User: The target is an archaeal FAS1 domain-containing protein, or possibly one domain of it, and the design is an 87-residue minibinder.

Target: MENIKMLNIIEVTSKEGGFSTLLKAAKVAGLVDTLSNDGPFTLFAPTDDAFSKIPSETLKELLNEPEKLKKILEFHVVKGKIMTSAAKDMTEPMEVETLNGKKLKLDPFKHLINDEAQFVKPDVEADNGVIHIIDTVLMPS

Starting binder: SKFIILEVIVFEPERDPNDELYIAAVFFKEIDEDGFVERGRFYVFVENGEYDFVDGSGEFSFQKLYENEEVKKEVIEKIKEEIKKLQ

How does the design sit?

Reply: The structures and binding effects here are all computed, not measured. The binder lays a four-stranded sheet across a mostly helical patch of the target. Binder F11, L21, I23, F45 and V54 pack against it, while Y43 hydrogen-bonds to target N8 and E11. Binder R41, E47 and D52 form salt bridges with target E11, K24 and K27, respectively. This design is the first baseline.

User: What does R41Y+V54I+D55N do? R41 pairs with target E11, V54 rests on target K27 and V32, and D55 grazes V32 and D33.

Reply: The variant is predicted to destabilize the complex greatly. Y41 hydrogen-bonds to target N37, I54 keeps the valine's partners, and N55 has no steady contact. Binder E14 gains contact with target K15, but F11 slips off target S14 and K15 toward L7. Losing the salt bridge is a plausible cause.

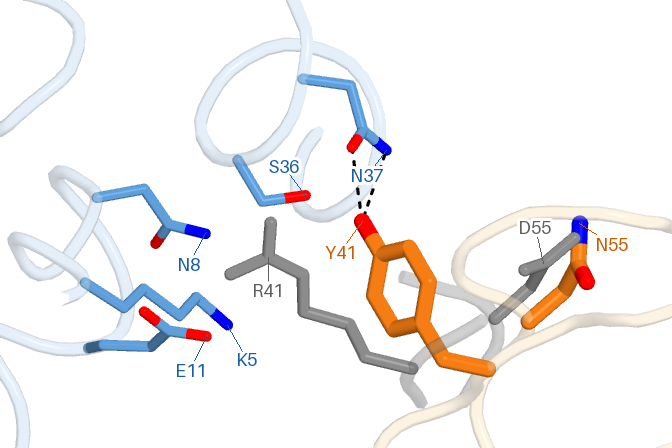
R41Y and D55N near target E11 and N37, with old side chains gray, new ones orange and target residues blue. In every panel, a dashed line is a polar contact in that particular model; some don't hold up in repeat predictions, and the text doesn't count them.

User: And D34N+G58N+E59P? Of these, only G58 brushes the target, at D33.

Reply: It ranks about the same, so the baseline stays. None of the new residues holds a steady contact, which probably explains the indifference, although binder E14 now reaches target G18.

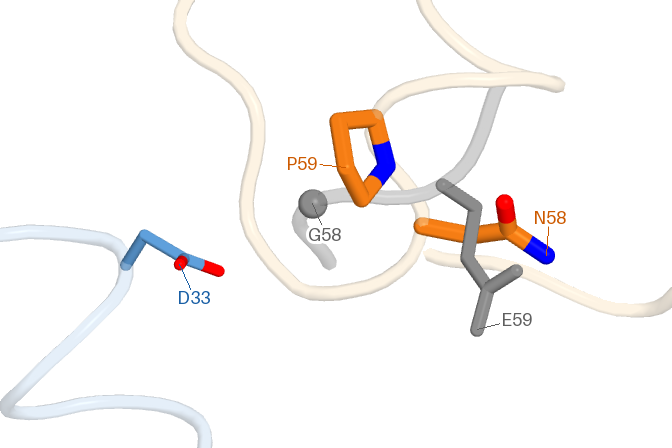
G58N and E59P beside target D33.

User: Consider F11L+R41E+S57N. F11 covers target E11, S14 and K15, R41 bridges to that glutamate, and S57 skims target D33 and N37.

Reply: This is far less likely to bind, by the model, and no reliable binding arrangement emerges. An acid at position 41 could repel target E11, and leucine offers less surface than a ring.

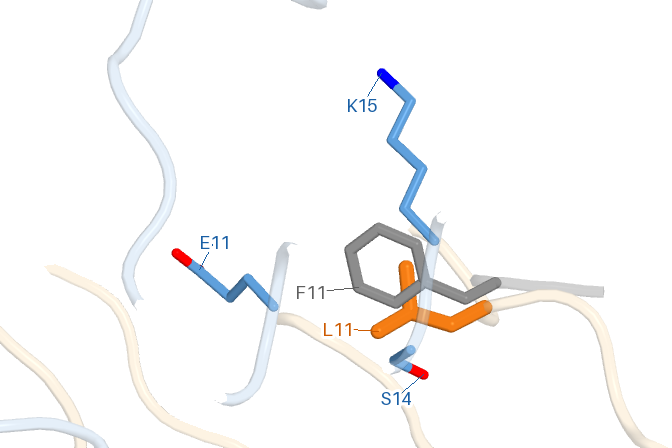
F11L with target E11, S14 and K15.

User: What about F11E+S57T, replacing the same ring and serine?

Reply: The calculation strongly disfavors it. The new glutamate packs only on target K15, while T57 remains peripheral. Small gains elsewhere, including an R41 hydrogen bond to target N37, apparently cannot replace the ring's coverage.

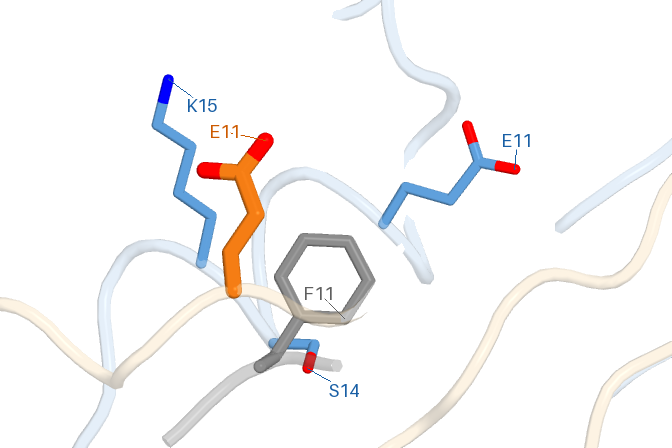
F11E against target E11, S14 and K15.

User: In R15M+E47F, R15 has no steady partner and E47 pairs with target K24. How does it fare?

Reply: It is expected to be a much weaker binder, with no dependable placement on the target. Phenylalanine cannot balance the lysine's charge, though R15M may also contribute.

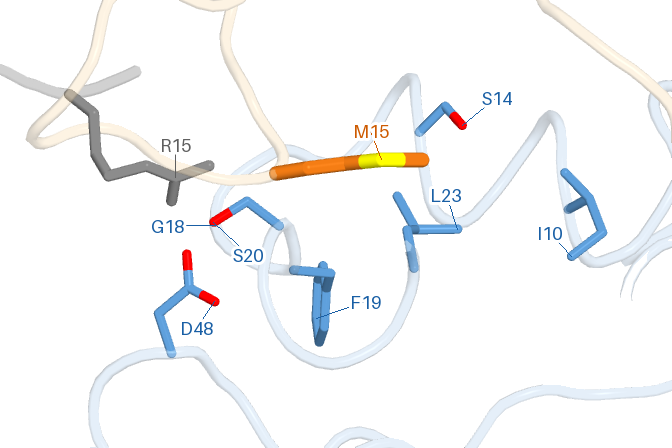
R15M, laid onto the baseline's pose, near target S14, G18, F19 and S20.

User: How about E7K+S57D? E7 lies against target M1, and S57 is just within reach of target D33 and N37.

Reply: It ranks worse. K7 leaves M1 and only brushes target I4, while D57 grazes target D33. Bringing two acids together may be unfavorable, but such light contacts leave the cause uncertain.

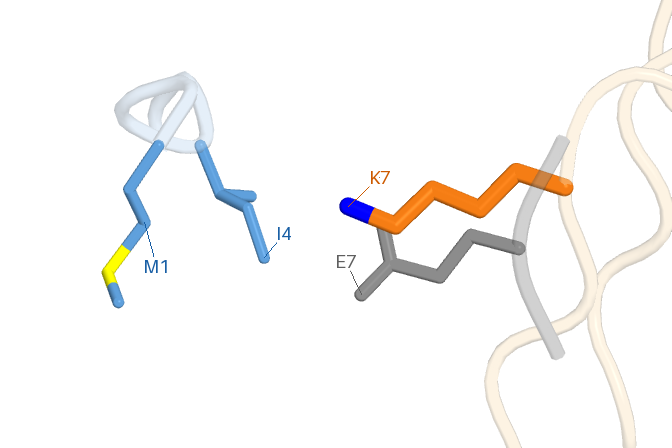
E7K near target M1 and I4.

User: E7R+F11L+Y43R changes E7 and F11 again, along with the tyrosine that hydrogen-bonds to target N8 and E11 and packs on I10, E11, V32 and S36.

Reply: By the model, binding becomes far less likely, and the docking is too uncertain to describe. Both aromatic rings are gone, and arginine probably suits the nonpolar target I10 and V32 poorly.

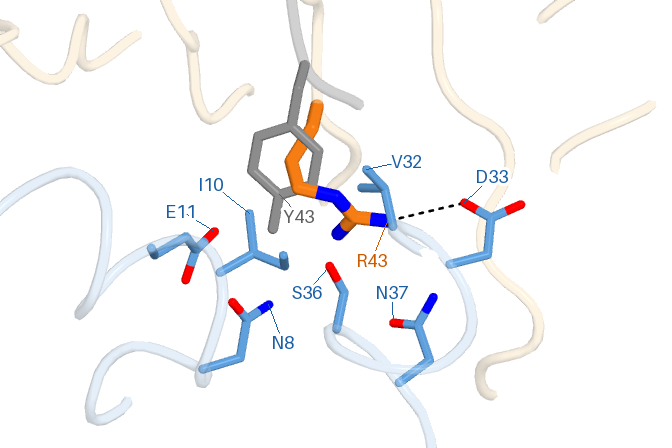
Y43R among target N8, I10, E11, V32 and S36.

User: What happens with E7M+F11V+R15V? E7 touches target M1, F11 spans target E11, S14 and K15, and R15 has no regular contact.

Reply: A large destabilization of the complex is predicted. M7 hardly reaches M1, V15 finds no partner, and V11 keeps S14 and K15 but misses target E11. Valine suits a strand, yet seems too short here.

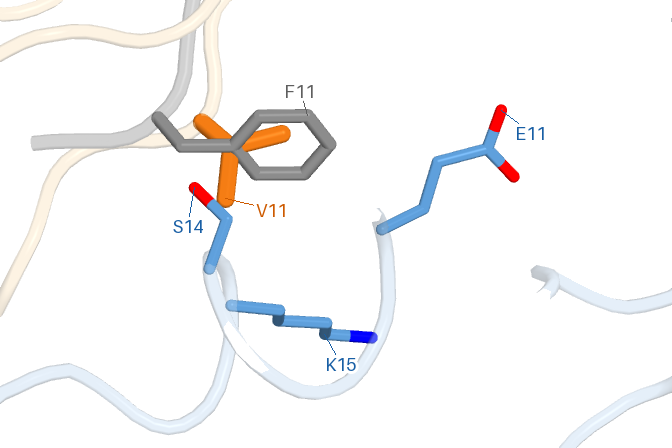
F11V facing target E11, S14 and K15.

User: And F11M+I23F? Besides replacing F11, it changes an isoleucine that packs on target L23.

Reply: It ranks far worse. F23 reaches target I10 and S14 as well as L23, but M11 loses target E11. A flexible methionine may be a poor stand-in for a flat ring, or F23 may crowd the interface.

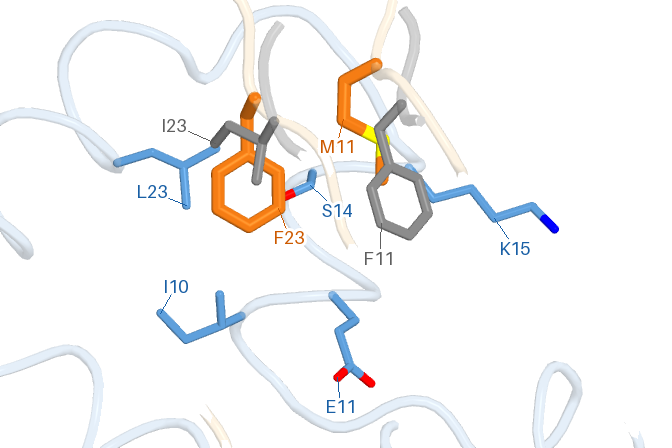
F11M and I23F with target I10, E11, S14, K15 and L23.

User: Take V37E+D55P+E59K. V37 and E59 lack steady contacts, and D55 brushes target V32 and D33.

Reply: The calculation favors this variant, and it becomes the baseline. K59 forms a salt bridge with target D33, and binder D19 gains one with target K24. P55 remains a light contact, and E37 has no steady partner. Replacing two acids near D33 and supplying a positive charge probably helps, though no substitution is isolated.

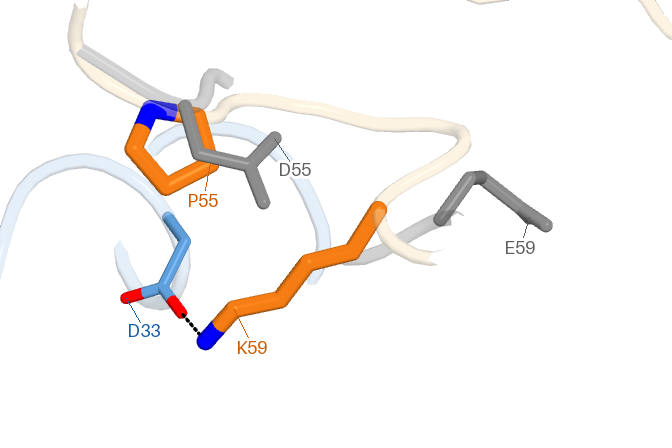
D55P and E59K around target D33.

User: From that baseline, what about D19A+Y43F+E47D? D19 and E47 both pair with target K24, and Y43 hydrogen-bonds to target N8 and E11.

Reply: Much weaker binding is expected. F43 keeps the tyrosine's packing but, lacking the hydroxyl, loses its hydrogen bonds. D47 still pairs with K24, whereas A19 merely grazes target S20. Binder D16 also comes close to target D48, a like charge. The lost polar pairings are likely contributors.

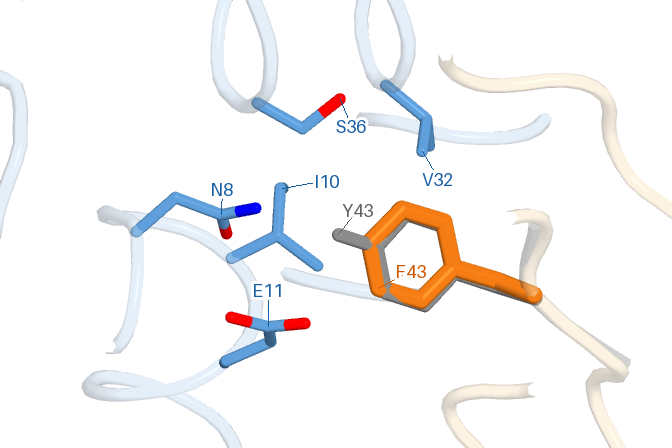
Y43F with target N8, I10, E11, V32 and S36.

User: What does P13V+E14L do? P13 has no steady contact, and E14 hydrogen-bonds to the backbone of target G18.

Reply: It is predicted to stabilize the complex and is carried forward. V13 packs on target S14, S20 and L23, and L14 on S20. Binder F11, A25 and F45 gain target L7, E11 and V32, respectively, although D19 loses its salt bridge. Valine fits a strand better than proline, and the added nonpolar packing seems to outweigh the lost polar contacts.

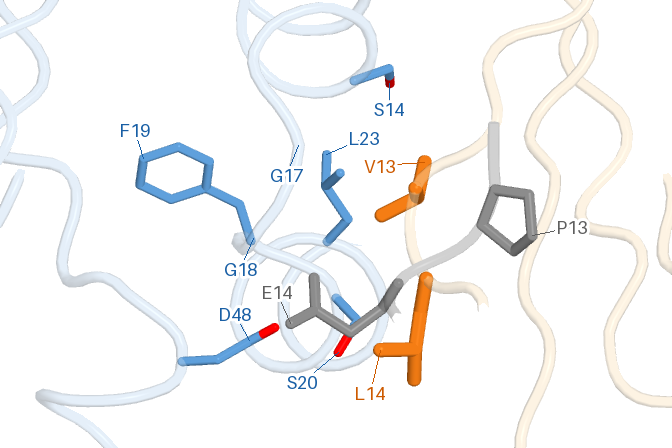
P13V and E14L near target S14, G18, S20 and L23.

User: And P17E+G58N+I79V? The first two are in loops and the third in a helix, none steadily touching the target.

Reply: This is more likely to bind, by the model, and becomes the baseline. The new residues make no steady contacts either, and the only addition is R41 packing on target E11. The contacts do not really explain the gain.

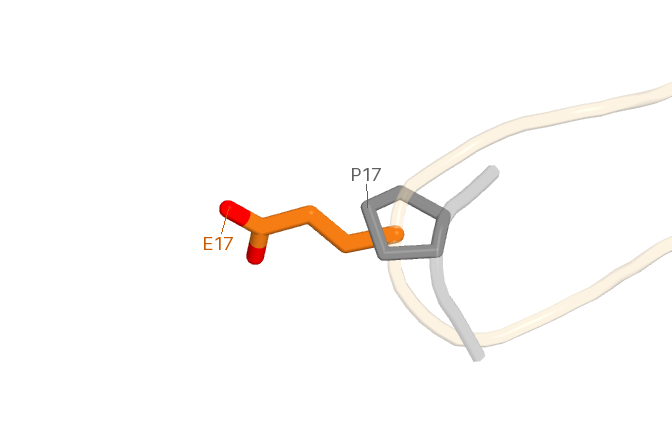
P17E, with no target residue close enough to be drawn.

User: How does F45L+E47Y+K59T compare? F45 packs on target L23, K27 and V32, while E47 and K59 pair with target K24 and D33.

Reply: It is heavily disfavored by the calculation, which cannot place it with confidence. Shrinking the ring and removing both charges probably strips away too much, but their shares cannot be separated.

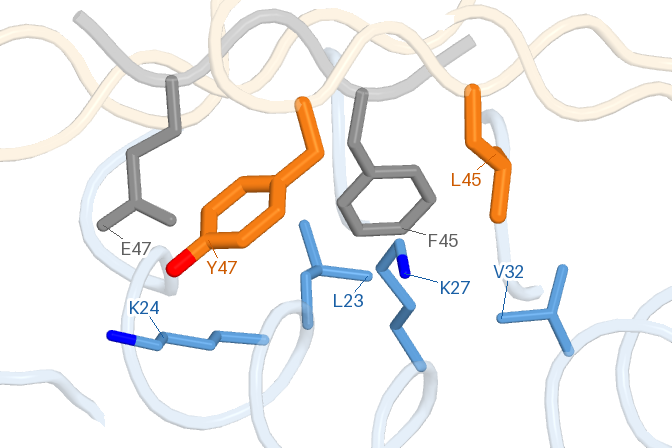
F45L and E47Y with target L23, K24, K27 and V32.

User: What about F11E+D52Q? F11 now covers target L7, E11, S14 and K15, and D52 packs and pairs with target K27.

Reply: It is expected to be a weaker binder. The glutamate keeps only target S14 and K15, and Q52 trades the salt bridge for a hydrogen bond to K27. Both reduced coverage and lost charge pairing could matter.

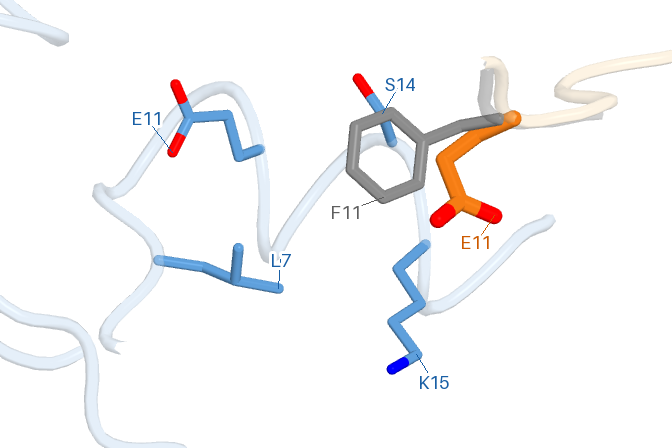
F11E beside target L7, E11, S14 and K15.

User: And F11V+R41Q+S57T? Along with that ring, it replaces R41, which packs and pairs with target E11, and S57, which skims target N37.

Reply: It ranks far worse. V11 misses target L7 and E11, Q41 has no steady partner, and T57 still only skims N37. Binder L21 and Y43 also lose their packing on target K24 and I10, respectively. Withdrawing two side chains from target E11 may loosen the wider interface.

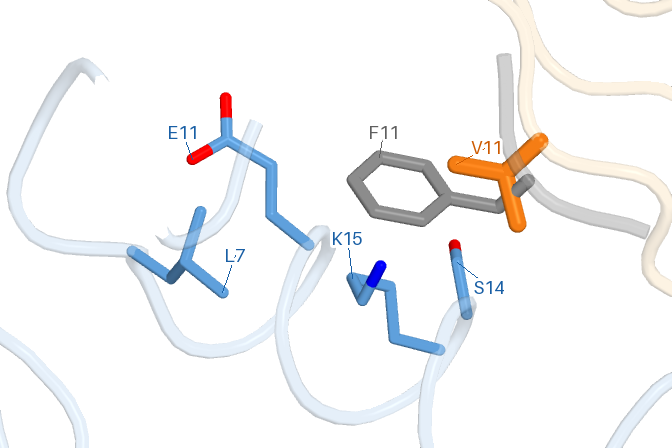
F11V near target L7, E11, S14 and K15.

User: Consider V13P+Y43F+G56D. V13 packs on target S14, S20 and L23, Y43 hydrogen-bonds to target N8 and E11, and the G56 backbone bonds to target N37.

Reply: The complex is predicted to be greatly destabilized. P13 loses the valine's packing, and F43 packs without hydrogen bonding. D56 bonds to N37 but sits near the like-charged target D33, and K59 loses its salt bridge there. Each could contribute, despite new hydrogen bonds from binder S57 to D33 and R41 to N37.

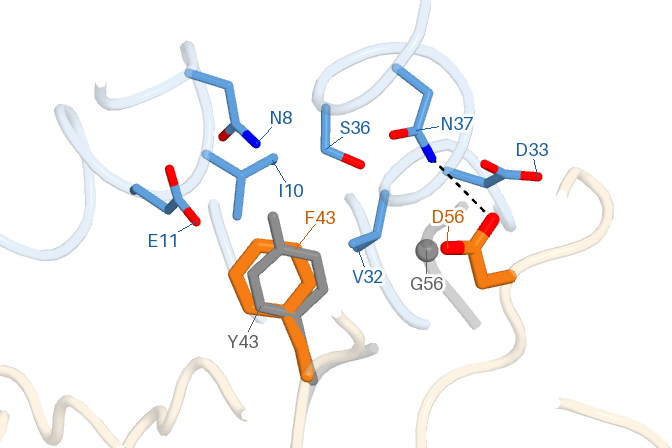
Y43F and G56D with target N8, E11, D33 and N37.

User: Which design is best overall?

Reply: The one combining V37E+D55P+E59K, P13V+E14L and P17E+G58N+I79V. It ranks far better than the start, and its predicted interface is confident.

Final binder: SKFIILEVIVFEVLRDENDELYIAAVFFKEIDEDGFEERGRFYVFVENGEYDFVPGSNKFSFQKLYENEEVKKEVIEKVKEEIKKLQ

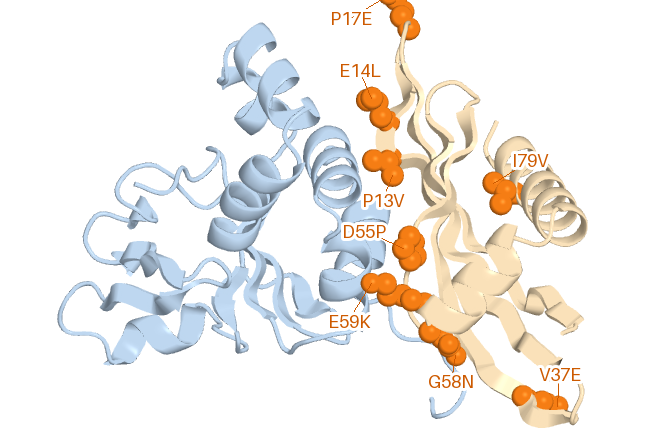
The whole final complex, with the target pale blue, the binder pale orange and side chains that differ from the start as orange spheres.

User: What does this target want from a binder?

Reply: The predictions favor a sheet of aromatic and aliphatic side chains bordered by matching charges. Substitutions came in groups, so individual preferences are inferences.

Binder F11 supplies a broad ring over target L7, E11, S14 and K15, and every variant replacing it ranks worse. Y43 appears to need both its ring for packing and its hydroxyl for target N8 and E11. F45 and V54 cover target K27 and V32, while V13, L14, L21 and I23 provide aliphatic packing around target S20 and L23.

The favored charges are binder R41 against target E11, E47 against K24, D52 against K27, and K59 against D33. Binder G56 offers its backbone to target N37.

The calculations argue against shrinking the aromatic residues, dropping the Y43 hydroxyl, putting proline at binder position 13, neutralizing or reversing those paired charges, and placing acids beside target D33.